# Tuning an antibody Fv against a Rhizobium response regulator

The surface covered by this antibody Fv spanned two helices, the strand between them and neighboring loops of a two-component response regulator protein from Rhizobium. It offered a mixture of hydrophobic side chains, charged groups and exposed backbone.

Target sequence: MQRPFSFAGRFYLIVEDEYLAASSMVMALEDAGAEVAGPVSNVAGALKLVSERASKFEAAILDINLRGTMAHPAAERLAEEGIPFVVVTGYDCGSVPEPFSMMPCLNKPCDEQELLTVLAGLPVRRRPGLHRSI

Starting design: VH: QVQLQQWGAGLLKPSETLSLTCAVYGGSLSGDWWSWIRQPPGKGLEWIGEIDHSGSTNYNPSLKSRVTMSVDTSKNQFSLKVSSVTAADTAVYFCARGNLSVGGMDVWGKGTTVTVSS VL: QSVLTQPPSASGTPGQRVSISCSGSSSIIRRTLVWWYQQLPGTAPKLLIFFDDDRPSGVPDRFSGSKSGTSASLAISGLRSEDEADYYCAAEDFDRPMWVFGTGTKVTVL

Structure prediction before any mutation:
């Protein structure tokens, strides 16, 4: 018998520049018992939060387009840190480039339950190992 | 390197429309967001709103019904209008660059003093 | 509500360290990033600290930012007479949505 997934005590990063979407995501996660960093509305701020708190994040929610700038650098850094993420976008999810095309993607607007379901299905975060391939 | 030069009418009567313009030198409007901030005499800073090169805006909700911002990409300028002014709109008005690399306002104009007569 | 509260004044003698707090709701200070601005008398604000603790080029390292829980802090070490100014914290408030400036702190050098 397995326990249901619980958001309680899990820490999530939200990278989103649209106010209503960001507020909705924060509310959904905090109501589920999670802790949230952000929202942060730009790539540079996202990179800052990842550099400070990478080991704490269970996962991230990442908008591909942030204030007119593509979020590829944030996605690449999340992948480097082993932080799983869900992509949210107002654009076609099918246009997500490699190597990030294997990440879950949600078209905005998405509802609270859809977001929470996708987040609960993400791989359990593993701490980066001590050995790194070259 | 980026410099901002701002101008506009500094003395208004109640009910008139405040109109200010900010020109961007040493850089382009694209890639960043452009803000207006005001400071009443002896008081703190109040953010008014921001605009990008496409004309997308975000406004302070308390001012939104009276505020309009615009861009003129051919002149590399952005502008602020505040309608139906009262003495409460008397302030120094600053334009600023919302630099995406630092996430905040890193270059400011020198300010324009606006006085609304009683 | 979305008020970033600072002490109205702070003072020190040359060479001392002065700290200025910035506090708000846990949803602003704890969750997101903080900026600090310096405003010398009669001038426009100048960005002093971004992203909690980063300094723009040209800002001396005697200015430092930090954050703990629901409070952010600006410290000025080696206080100098040219540091006499008003200081403002700032953050994005996604609940209202807008940029919010702190109430401001006048630093006096005695």
């Amino acid at each position: 018998m397995q326990r249901p997934f619980s958001f309680a005590g899990r820490f999530y990063l939200i990278v989103e520049d649209e106010y209503l979407a960001a507020s909705s995501m924060v509310m959904a996660l905090e109501d589920a018992g999670a802790e949230v960093a952000g929202p942060v509305s730009n790539v540079a701020g996202a990179l800052k939060l990842v550099s400070e708190r990478a080991s704490k994040f269970e996962a991230a929610i990442l908008d591909i387009n942030l204030r007119g700038t593509m979020a590829h650098p944030a996605a690449e850094r999340l992948a480097e840190e082993g932080i799983p993420f869900v992509v949210v976008t107002g654009y076609d999810c099918g246009s997500v480039p490699e190597p990030f095309s294997m990440m879950p993607c949600l078209n905005k607007p998405c509802d609270e339950q859809e977001l929470l379901t996708v987040l609960a299905g993400l791989p359990v975060r593993r701490r980066p190992g001590l050995h790194r391939s070259i | 390197q980026v410099q901002l030069q701002q101008w506009g009418a500094g003395l208004l009567k109640p009910s008139e429309t405040l109109s200010l313009t900010c020109a961007v030198y040493g850089g382009s409007l694209s890639g960043d967001w452009w803000s207006w901030i005001r400071q009443p005499p002896g008081k703190g800073l109040e953010w008014i709103g921001e605009i990008d090169h496409s004309g997308s805006t975000n406004y302070n909700p308390s001012l939104k019904s009276r505020v309009t911002m615009s861009v003129d990409t051919s002149k590399n300028q952005f502008s602020l209008k505040v309608s139906s002014v009262t003495a409460a709109d008397t302030a120094v008005y600053f334009c600023a660059r919302g630099n995406l690399s630092v996430g905040g306002m890193d270059v400011w104009g020198k300010g324009t003093t606006v006085t609304v007569s009683s | 509500q979305s008020v970033l509260t600072q002490p109205p004044s702070a003072s020190g003698t040359p060479g001392q360290r002065v700290s200025i707090s910035c506090s708000g709701s846990s949803s602003i200070i704890r969750r997101t990033l903080v900026w600090w601005y310096q405003q010398l008398p009669g001038t426009a604000p100048k960005l002093l600290i971004f992203f909690d603790d980063d300094r723009p080029s040209g800002v001396p390292d005697r200015f430092s930012g930090s954050k703990s829980g629901t409070s952010a802090s600006l410290a000025i070490s080696g206080l100098r007479s040219e540091d006499e100014a008003d200081y403002y914290c700032a953050a994005e408030d996604f609940d209202r949505p807008m940029w919010v400036f702190g109430t401001g702190t006048k630093v006096t050098v005695l």

All structures and outcomes described here were computed, and none was measured. Numbering runs sequentially along each chain and follows no antibody scheme. Binder residues carry the label VH or VL, and each mutant was built on, and compared with, the working design, meaning the best one up to that point.

## CDR-H2 and the target's Arg67 loop

Should VH serine 56 to arginine be adopted, the predictions said, the target would be held far more tightly. The serine had no lasting contact, whereas the longer arginine just reached target Arg67 and Gly68. Such slight contacts did not explain so large a gain. This mutant became the working design.

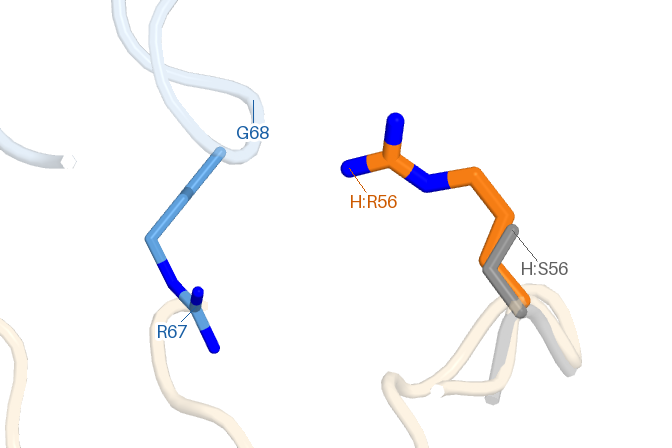
VH serine 56 to arginine beside target Arg67 and Gly68, with the old side chain gray, the new one orange and target residues blue. In every panel, a dashed line is a polar contact in that particular model; the text counts only contacts that most of the models share.

## The VL loops and CDR-H3 along the target's helices

VL arginine 30 to glycine, in CDR-L1, probably impaired binding, going by the predictions. The arginine had grazed target Glu30, Glu35 and Arg53, and glycine kept only the last of these. Losing a positive charge near two glutamates may have cost some attraction, and glycine may also have loosened the loop. The arginine stayed.

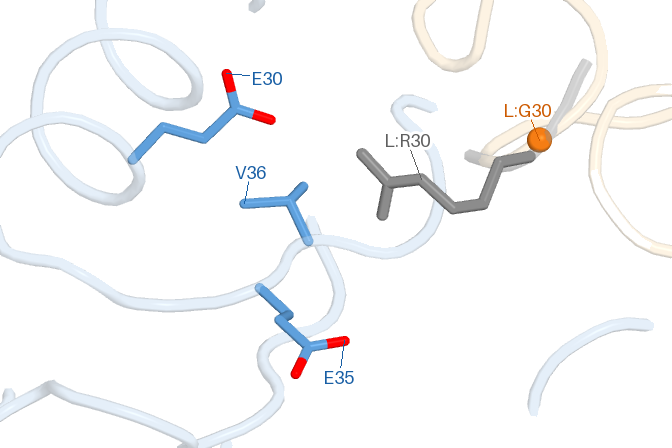
VL arginine 30 to glycine, with target Glu30, Glu35 and Val36.

In the VL phenylalanine 51 to threonine mutant, predicted recognition of the target was poorer. The CDR-L2 ring had rested against target Ala44, Gly45 and Lys48, but threonine missed Gly45. A glycine leaves a flat spot on a helix, which a ring plausibly covered better than a short, branched side chain could.

Elsewhere, VH Arg56 gained a salt bridge to target Glu18 but approached the like charge of target Arg67. VH Ser101 gained a backbone hydrogen bond to target Ala44, and VL Arg31 lost its packing against target Val36. The mutation was dropped.

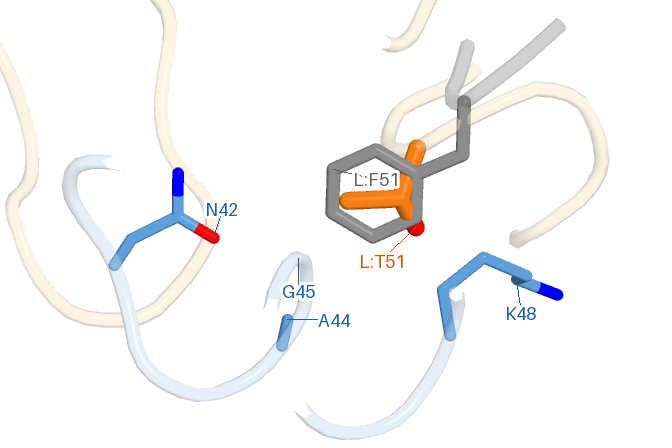
VL phenylalanine 51 to threonine, with target Ala44, Gly45 and Lys48.

With VH serine 101 to aspartate, VL threonine 32 to isoleucine and VL proline 97 to valine, the binder's modelled hold was much stronger. In CDR-L3, valine kept the proline's contact with target Tyr19 and added Leu20. In CDR-L1, isoleucine only brushed target Gly38 and Pro39, where threonine had sat against Gly38, but neighboring VL Arg31 gained a hydrogen bond to that glycine's backbone. The CDR-H3 aspartate, like the serine, hardly met target Ala44.

Wider hydrophobic contact and the added bond may both have helped, though no single mutation could be credited. All three were carried forward.

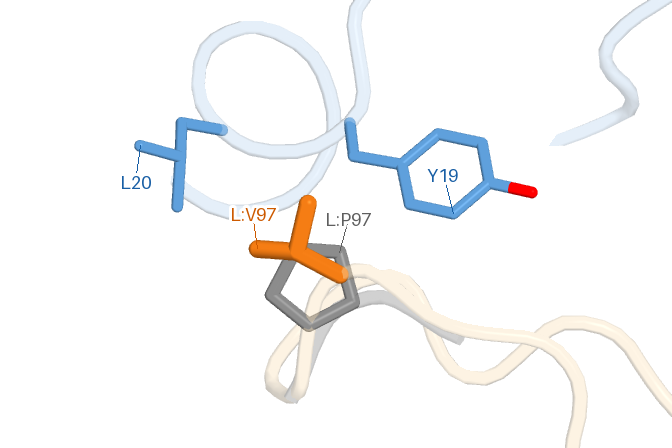
VL proline 97 to valine, with target Tyr19 and Leu20.

Our calculations indicated that VL arginine 31 to asparagine, together with VL valine 97 to proline, disfavored complex formation. The arginine had formed a salt bridge with target Glu30 and lain against Val26 and Val36. Asparagine gave these up for hydrogen bonds to target Glu35 and Arg53, while VL Arg30 gained a salt bridge to that same glutamate. Proline met the same target residues as valine, which made the lost arginine the likelier cause. Neither mutation was kept.

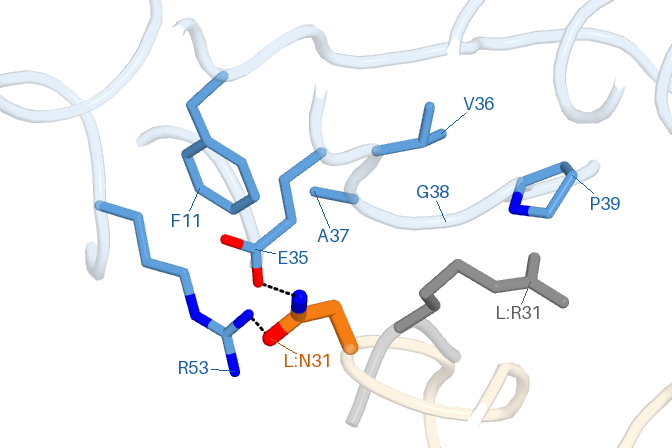
VL arginine 31 to asparagine, with target Glu35, Val36, Gly38 and Arg53.

Had VH aspartate 101 to asparagine, VL phenylalanine 51 to tyrosine and VL aspartate 54 to serine been adopted, the target would, by prediction, have been held far more weakly. No reliable bound structure emerged, so the new contacts were unknown. Serine could not have preserved the CDR-L2 salt bridge from VL Asp54 to target Lys48, but its share of the decline was unclear.

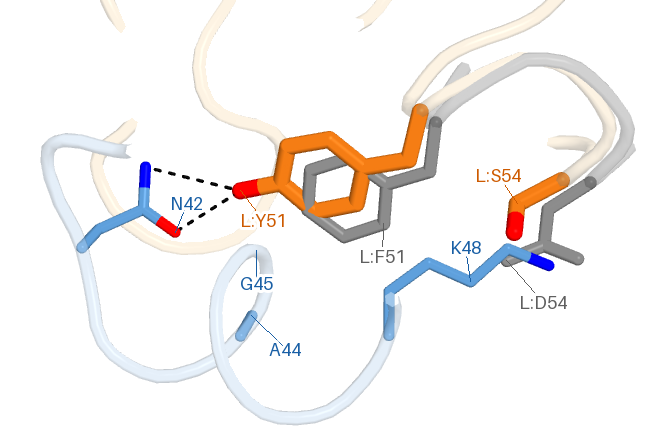
VL phenylalanine 51 to tyrosine and VL aspartate 54 to serine, with target Asn42, Ala44, Gly45 and Lys48.

## The target's Tyr19 patch and its surroundings

VL isoleucine 32 to asparagine with VL valine 97 to glutamine probably improved binding, as modelled. Where isoleucine had made only glancing contact, asparagine formed a hydrogen bond to the backbone of target Pro39. Glutamine stayed against target Tyr19 but left Leu20, and VH Asn58 settled against that tyrosine too. A polar amide may have suited the exposed backbone, and covering target Leu20 appeared dispensable. Both mutations entered the working design.

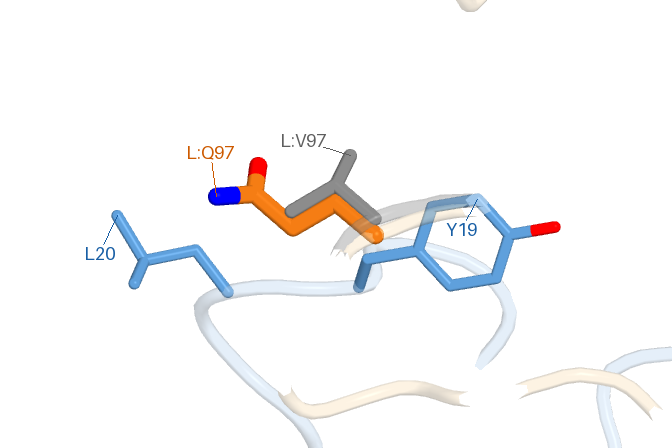
VL valine 97 to glutamine, with target Tyr19 and Leu20.

In the mutant combining VH arginine 56 to glutamate, VL phenylalanine 51 to histidine and VL aspartate 95 to glutamate, computed recognition was far poorer. VH Glu56 lost touch with the target's Arg67 loop, while histidine kept the phenylalanine's partners. In CDR-L3, a hydrogen bond to target Ser23 gave way to a backbone-mediated one with Tyr19.

VH Trp33 also lost its bond to the backbone of target Arg67, and VH Asn58 and VL Arg31 lost packing contacts. The charge reversal may have contributed, but the losses were widespread. The working design stood.

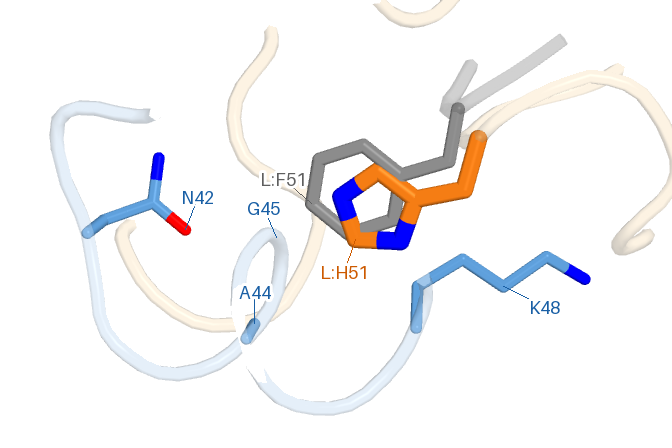
VL phenylalanine 51 to histidine, with target Ala44, Gly45 and Lys48.

With VL phenylalanine 51 to tyrosine, VL phenylalanine 94 to isoleucine and VL glutamine 97 to leucine, the predicted hold was much weaker. Tyrosine added hydrogen bonds to target Asn42 and the Gly45 backbone, and leucine reached Leu20. The CDR-L3 phenylalanine had nestled among target Tyr19, Ala22, Pro39 and Ser41, and isoleucine traded Ser41 for Ser23.

Among other shifts, VL Glu92 lost its hydrogen bond to target Ser41. Disruption around that serine may have outweighed the added contacts, and the mutant was set aside.

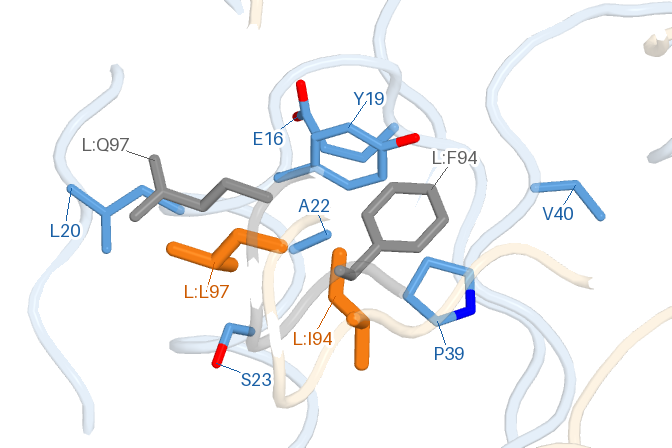
VL phenylalanine 94 to isoleucine and VL glutamine 97 to leucine, with target Tyr19, Leu20, Ala22, Ser23 and Pro39.

Our calculations indicated that VL glutamate 92 to histidine plus VL aspartate 95 to glutamine strongly disfavored complex formation. The glutamate had paired with target Arg67 and hydrogen-bonded to Tyr19 and Ser41, while the aspartate had bonded to Ser23. The mutant could not be placed on the target with confidence. Removing a carboxylate that linked separate target segments was a plausible cause, though not an isolated one. Both CDR-L3 acids were retained.

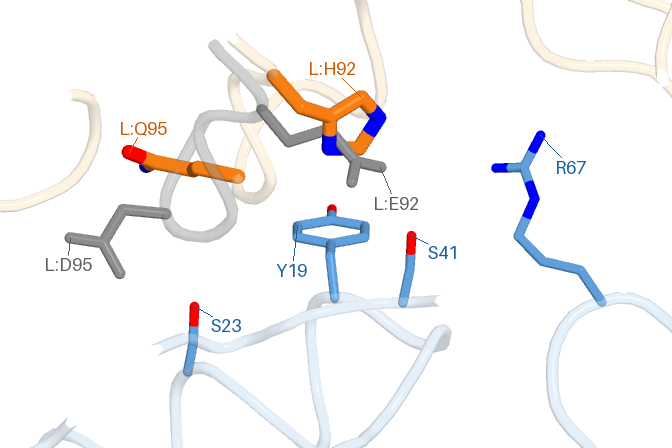
VL glutamate 92 to histidine and VL aspartate 95 to glutamine, with target Tyr19, Ser23, Ser41 and Arg67.

Were VL aspartate 54 to glutamate and VL phenylalanine 94 to methionine adopted, the target was expected to be held far more weakly. Glutamate preserved the salt bridge to target Lys48, but methionine lost Ala22 and Ser41. VL Glu92 also stopped packing against target Tyr19, as did VL Arg31 against target Val26. A flexible chain seemed a poor substitute for the broad ring, and neither mutation was kept.

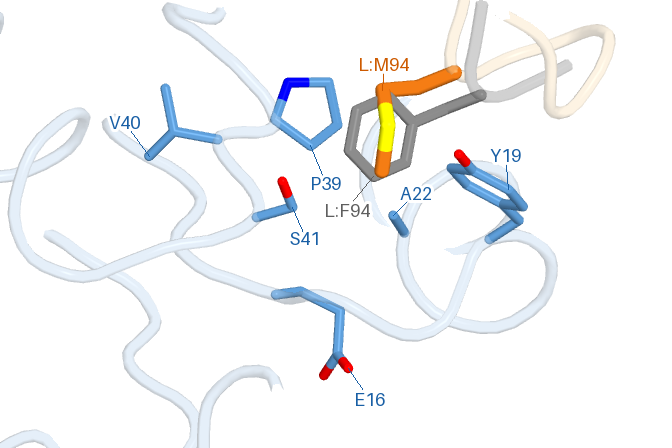
VL phenylalanine 94 to methionine, with target Tyr19, Ala22, Pro39 and Ser41.

VH aspartate 101 to threonine, VL arginine 30 to glycine and VL phenylalanine 94 to leucine together probably impaired binding, by a large computed margin. The bound arrangement was too uncertain to read. In the working design, VL Arg30 now formed a salt bridge with target Glu30, which glycine could not supply, and losing the aromatic ring may have added to the cost. The mutant was discarded.

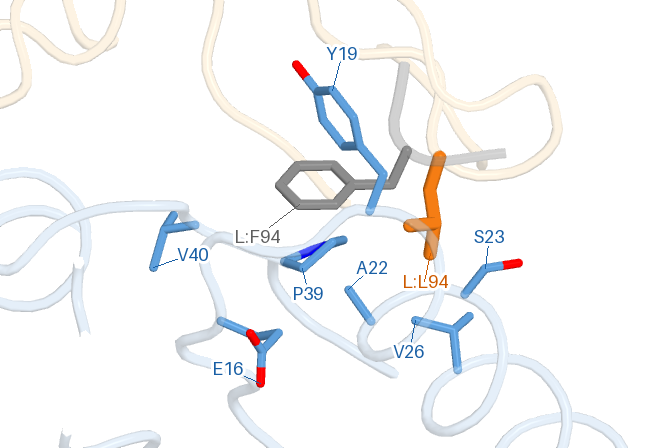
VL phenylalanine 94 to leucine, with target Tyr19, Ala22, Ser23 and Pro39.

## The VH loops and their VL partners

In the mutant carrying VH asparagine 58 to phenylalanine and VL aspartate 54 to threonine, modelled recognition was poorer. The new CDR-H2 ring lay against target Tyr19, as asparagine had. Threonine scarcely reached target Lys48, and VH Trp33 lost its bond to the backbone of target Arg67. The ring apparently offered too little to offset that bond and the missing salt bridge to the lysine. The working design was unchanged.

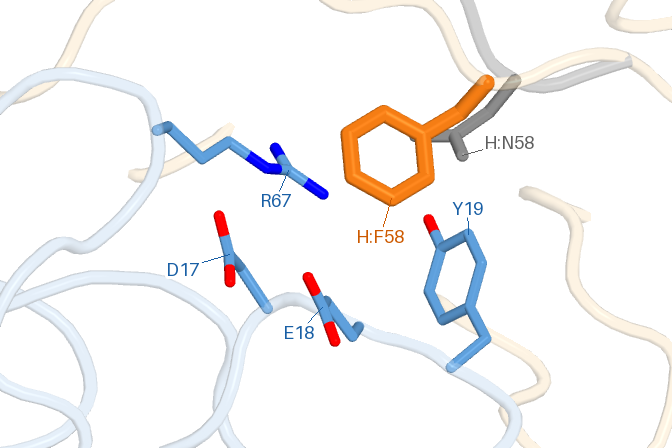
VH asparagine 58 to phenylalanine, with target Glu18, Tyr19 and Arg67.

With VH leucine 100 to asparagine, VL arginine 31 to leucine and VL phenylalanine 94 to tryptophan, the computed hold was far weaker. In CDR-H3, asparagine merely skimmed target Arg67, where leucine had packed. VL Leu31 reached target Phe11 but gave up Glu30, Val26 and Val36.

Tryptophan kept the phenylalanine's partners and bonded to the backbone of target Pro39, yet VL Glu92 lost its packing against target Tyr19 and its bond to Ser41. The larger ring may have crowded its neighbor, although any of the three mutations could have been costly. None was kept.

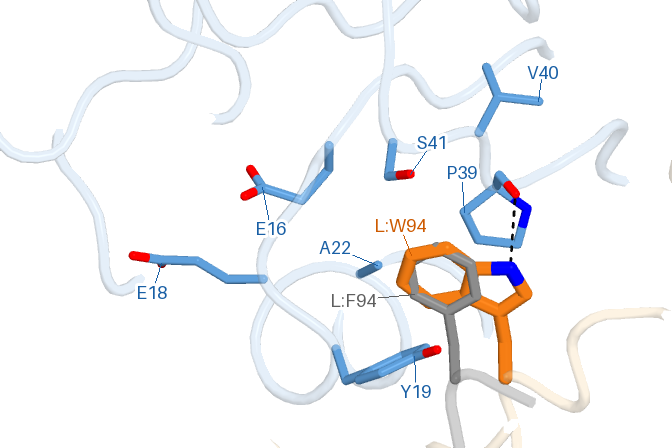
VL phenylalanine 94 to tryptophan, with target Tyr19, Ala22, Pro39 and Ser41.

Our calculations indicated that VH aspartate 101 to glycine was roughly neutral toward complex formation. Both residues only brushed target Ala44, suggesting that this side chain contributed little, even though it had arrived in a much improved mutant. The aspartate stayed.

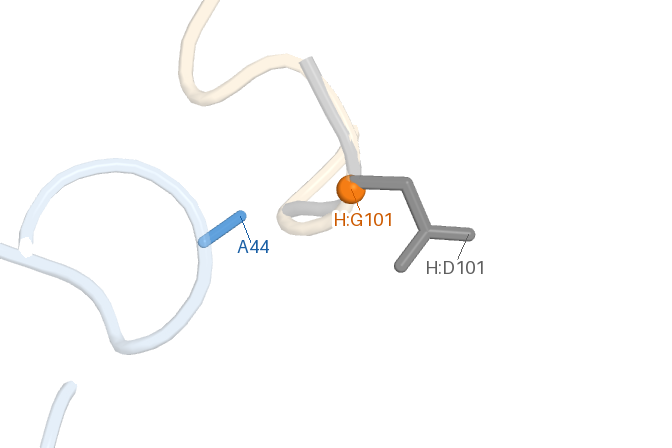
VH aspartate 101 to glycine, with target Ala44.

Had VL aspartate 95 to threonine and VL tryptophan 99 to leucine been adopted, the modelled target would have been held far more weakly. Threonine lost the hydrogen bond to target Ser23, and VL Phe94 slipped off target Ser41. Leucine, like tryptophan, only grazed target Tyr19. The tryptophan may have supported the shape of CDR-L3, but the contacts could not establish that.

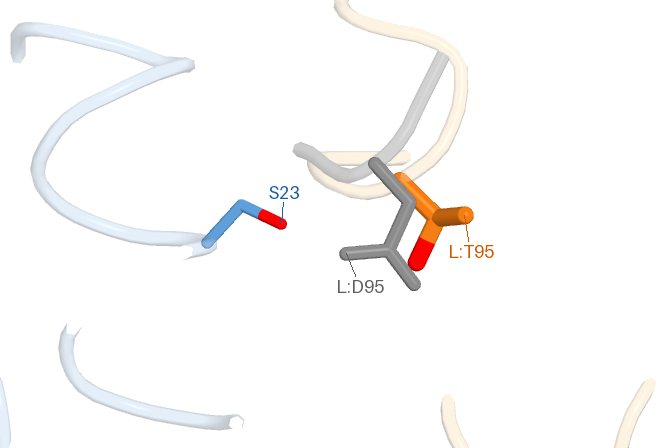
VL aspartate 95 to threonine, with target Ser23.

## The whole interface

The best design overall carried VH serine 56 to arginine, VH serine 101 to aspartate, VL threonine 32 to asparagine and VL proline 97 to glutamine. It was predicted to bind far better than the start, with a confidently modelled interface.

Final design: VH: QVQLQQWGAGLLKPSETLSLTCAVYGGSLSGDWWSWIRQPPGKGLEWIGEIDHSGRTNYNPSLKSRVTMSVDTSKNQFSLKVSSVTAADTAVYFCARGNLDVGGMDVWGKGTTVTVSS VL: QSVLTQPPSASGTPGQRVSISCSGSSSIIRRNLVWWYQQLPGTAPKLLIFFDDDRPSGVPDRFSGSKSGTSASLAISGLRSEDEADYYCAAEDFDRQMWVFGTGTKVTVL

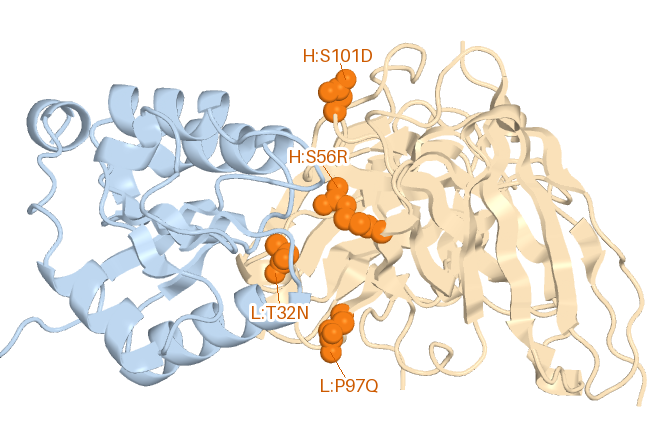
The whole final complex, with the target pale blue, the binder pale orange and side chains that differ from the start as orange spheres.

The predictions favored a CDR-L3 with phenylalanine at VL 94 against target Tyr19, Ala22, Pro39 and Ser41, glutamate at VL 92 for target Arg67, and aspartate at VL 95 for target Ser23. VH Trp33, VH Glu50 and VH Leu100 also surrounded that arginine, and nearby VH 56 did much better as arginine than as serine. In CDR-L1, the favored residues were arginines at VL 30 and 31 facing target Glu30, and a small amide at VL 32 for the target's backbone. In CDR-L2, they were phenylalanine at VL 51 over target Gly45 and acidic side chains beside target Lys48. VH 101 tolerated the loss of its side chain.

The predictions argued against replacing either phenylalanine, removing the CDR-L1 arginines or neutralizing the acids at VL 54, 92 and 95, even when new contacts appeared in exchange. Single mutations supported the preferences at VH 56, VL 30 and VL 51, while the others rested on combined mutations or modelled contacts and were less certain.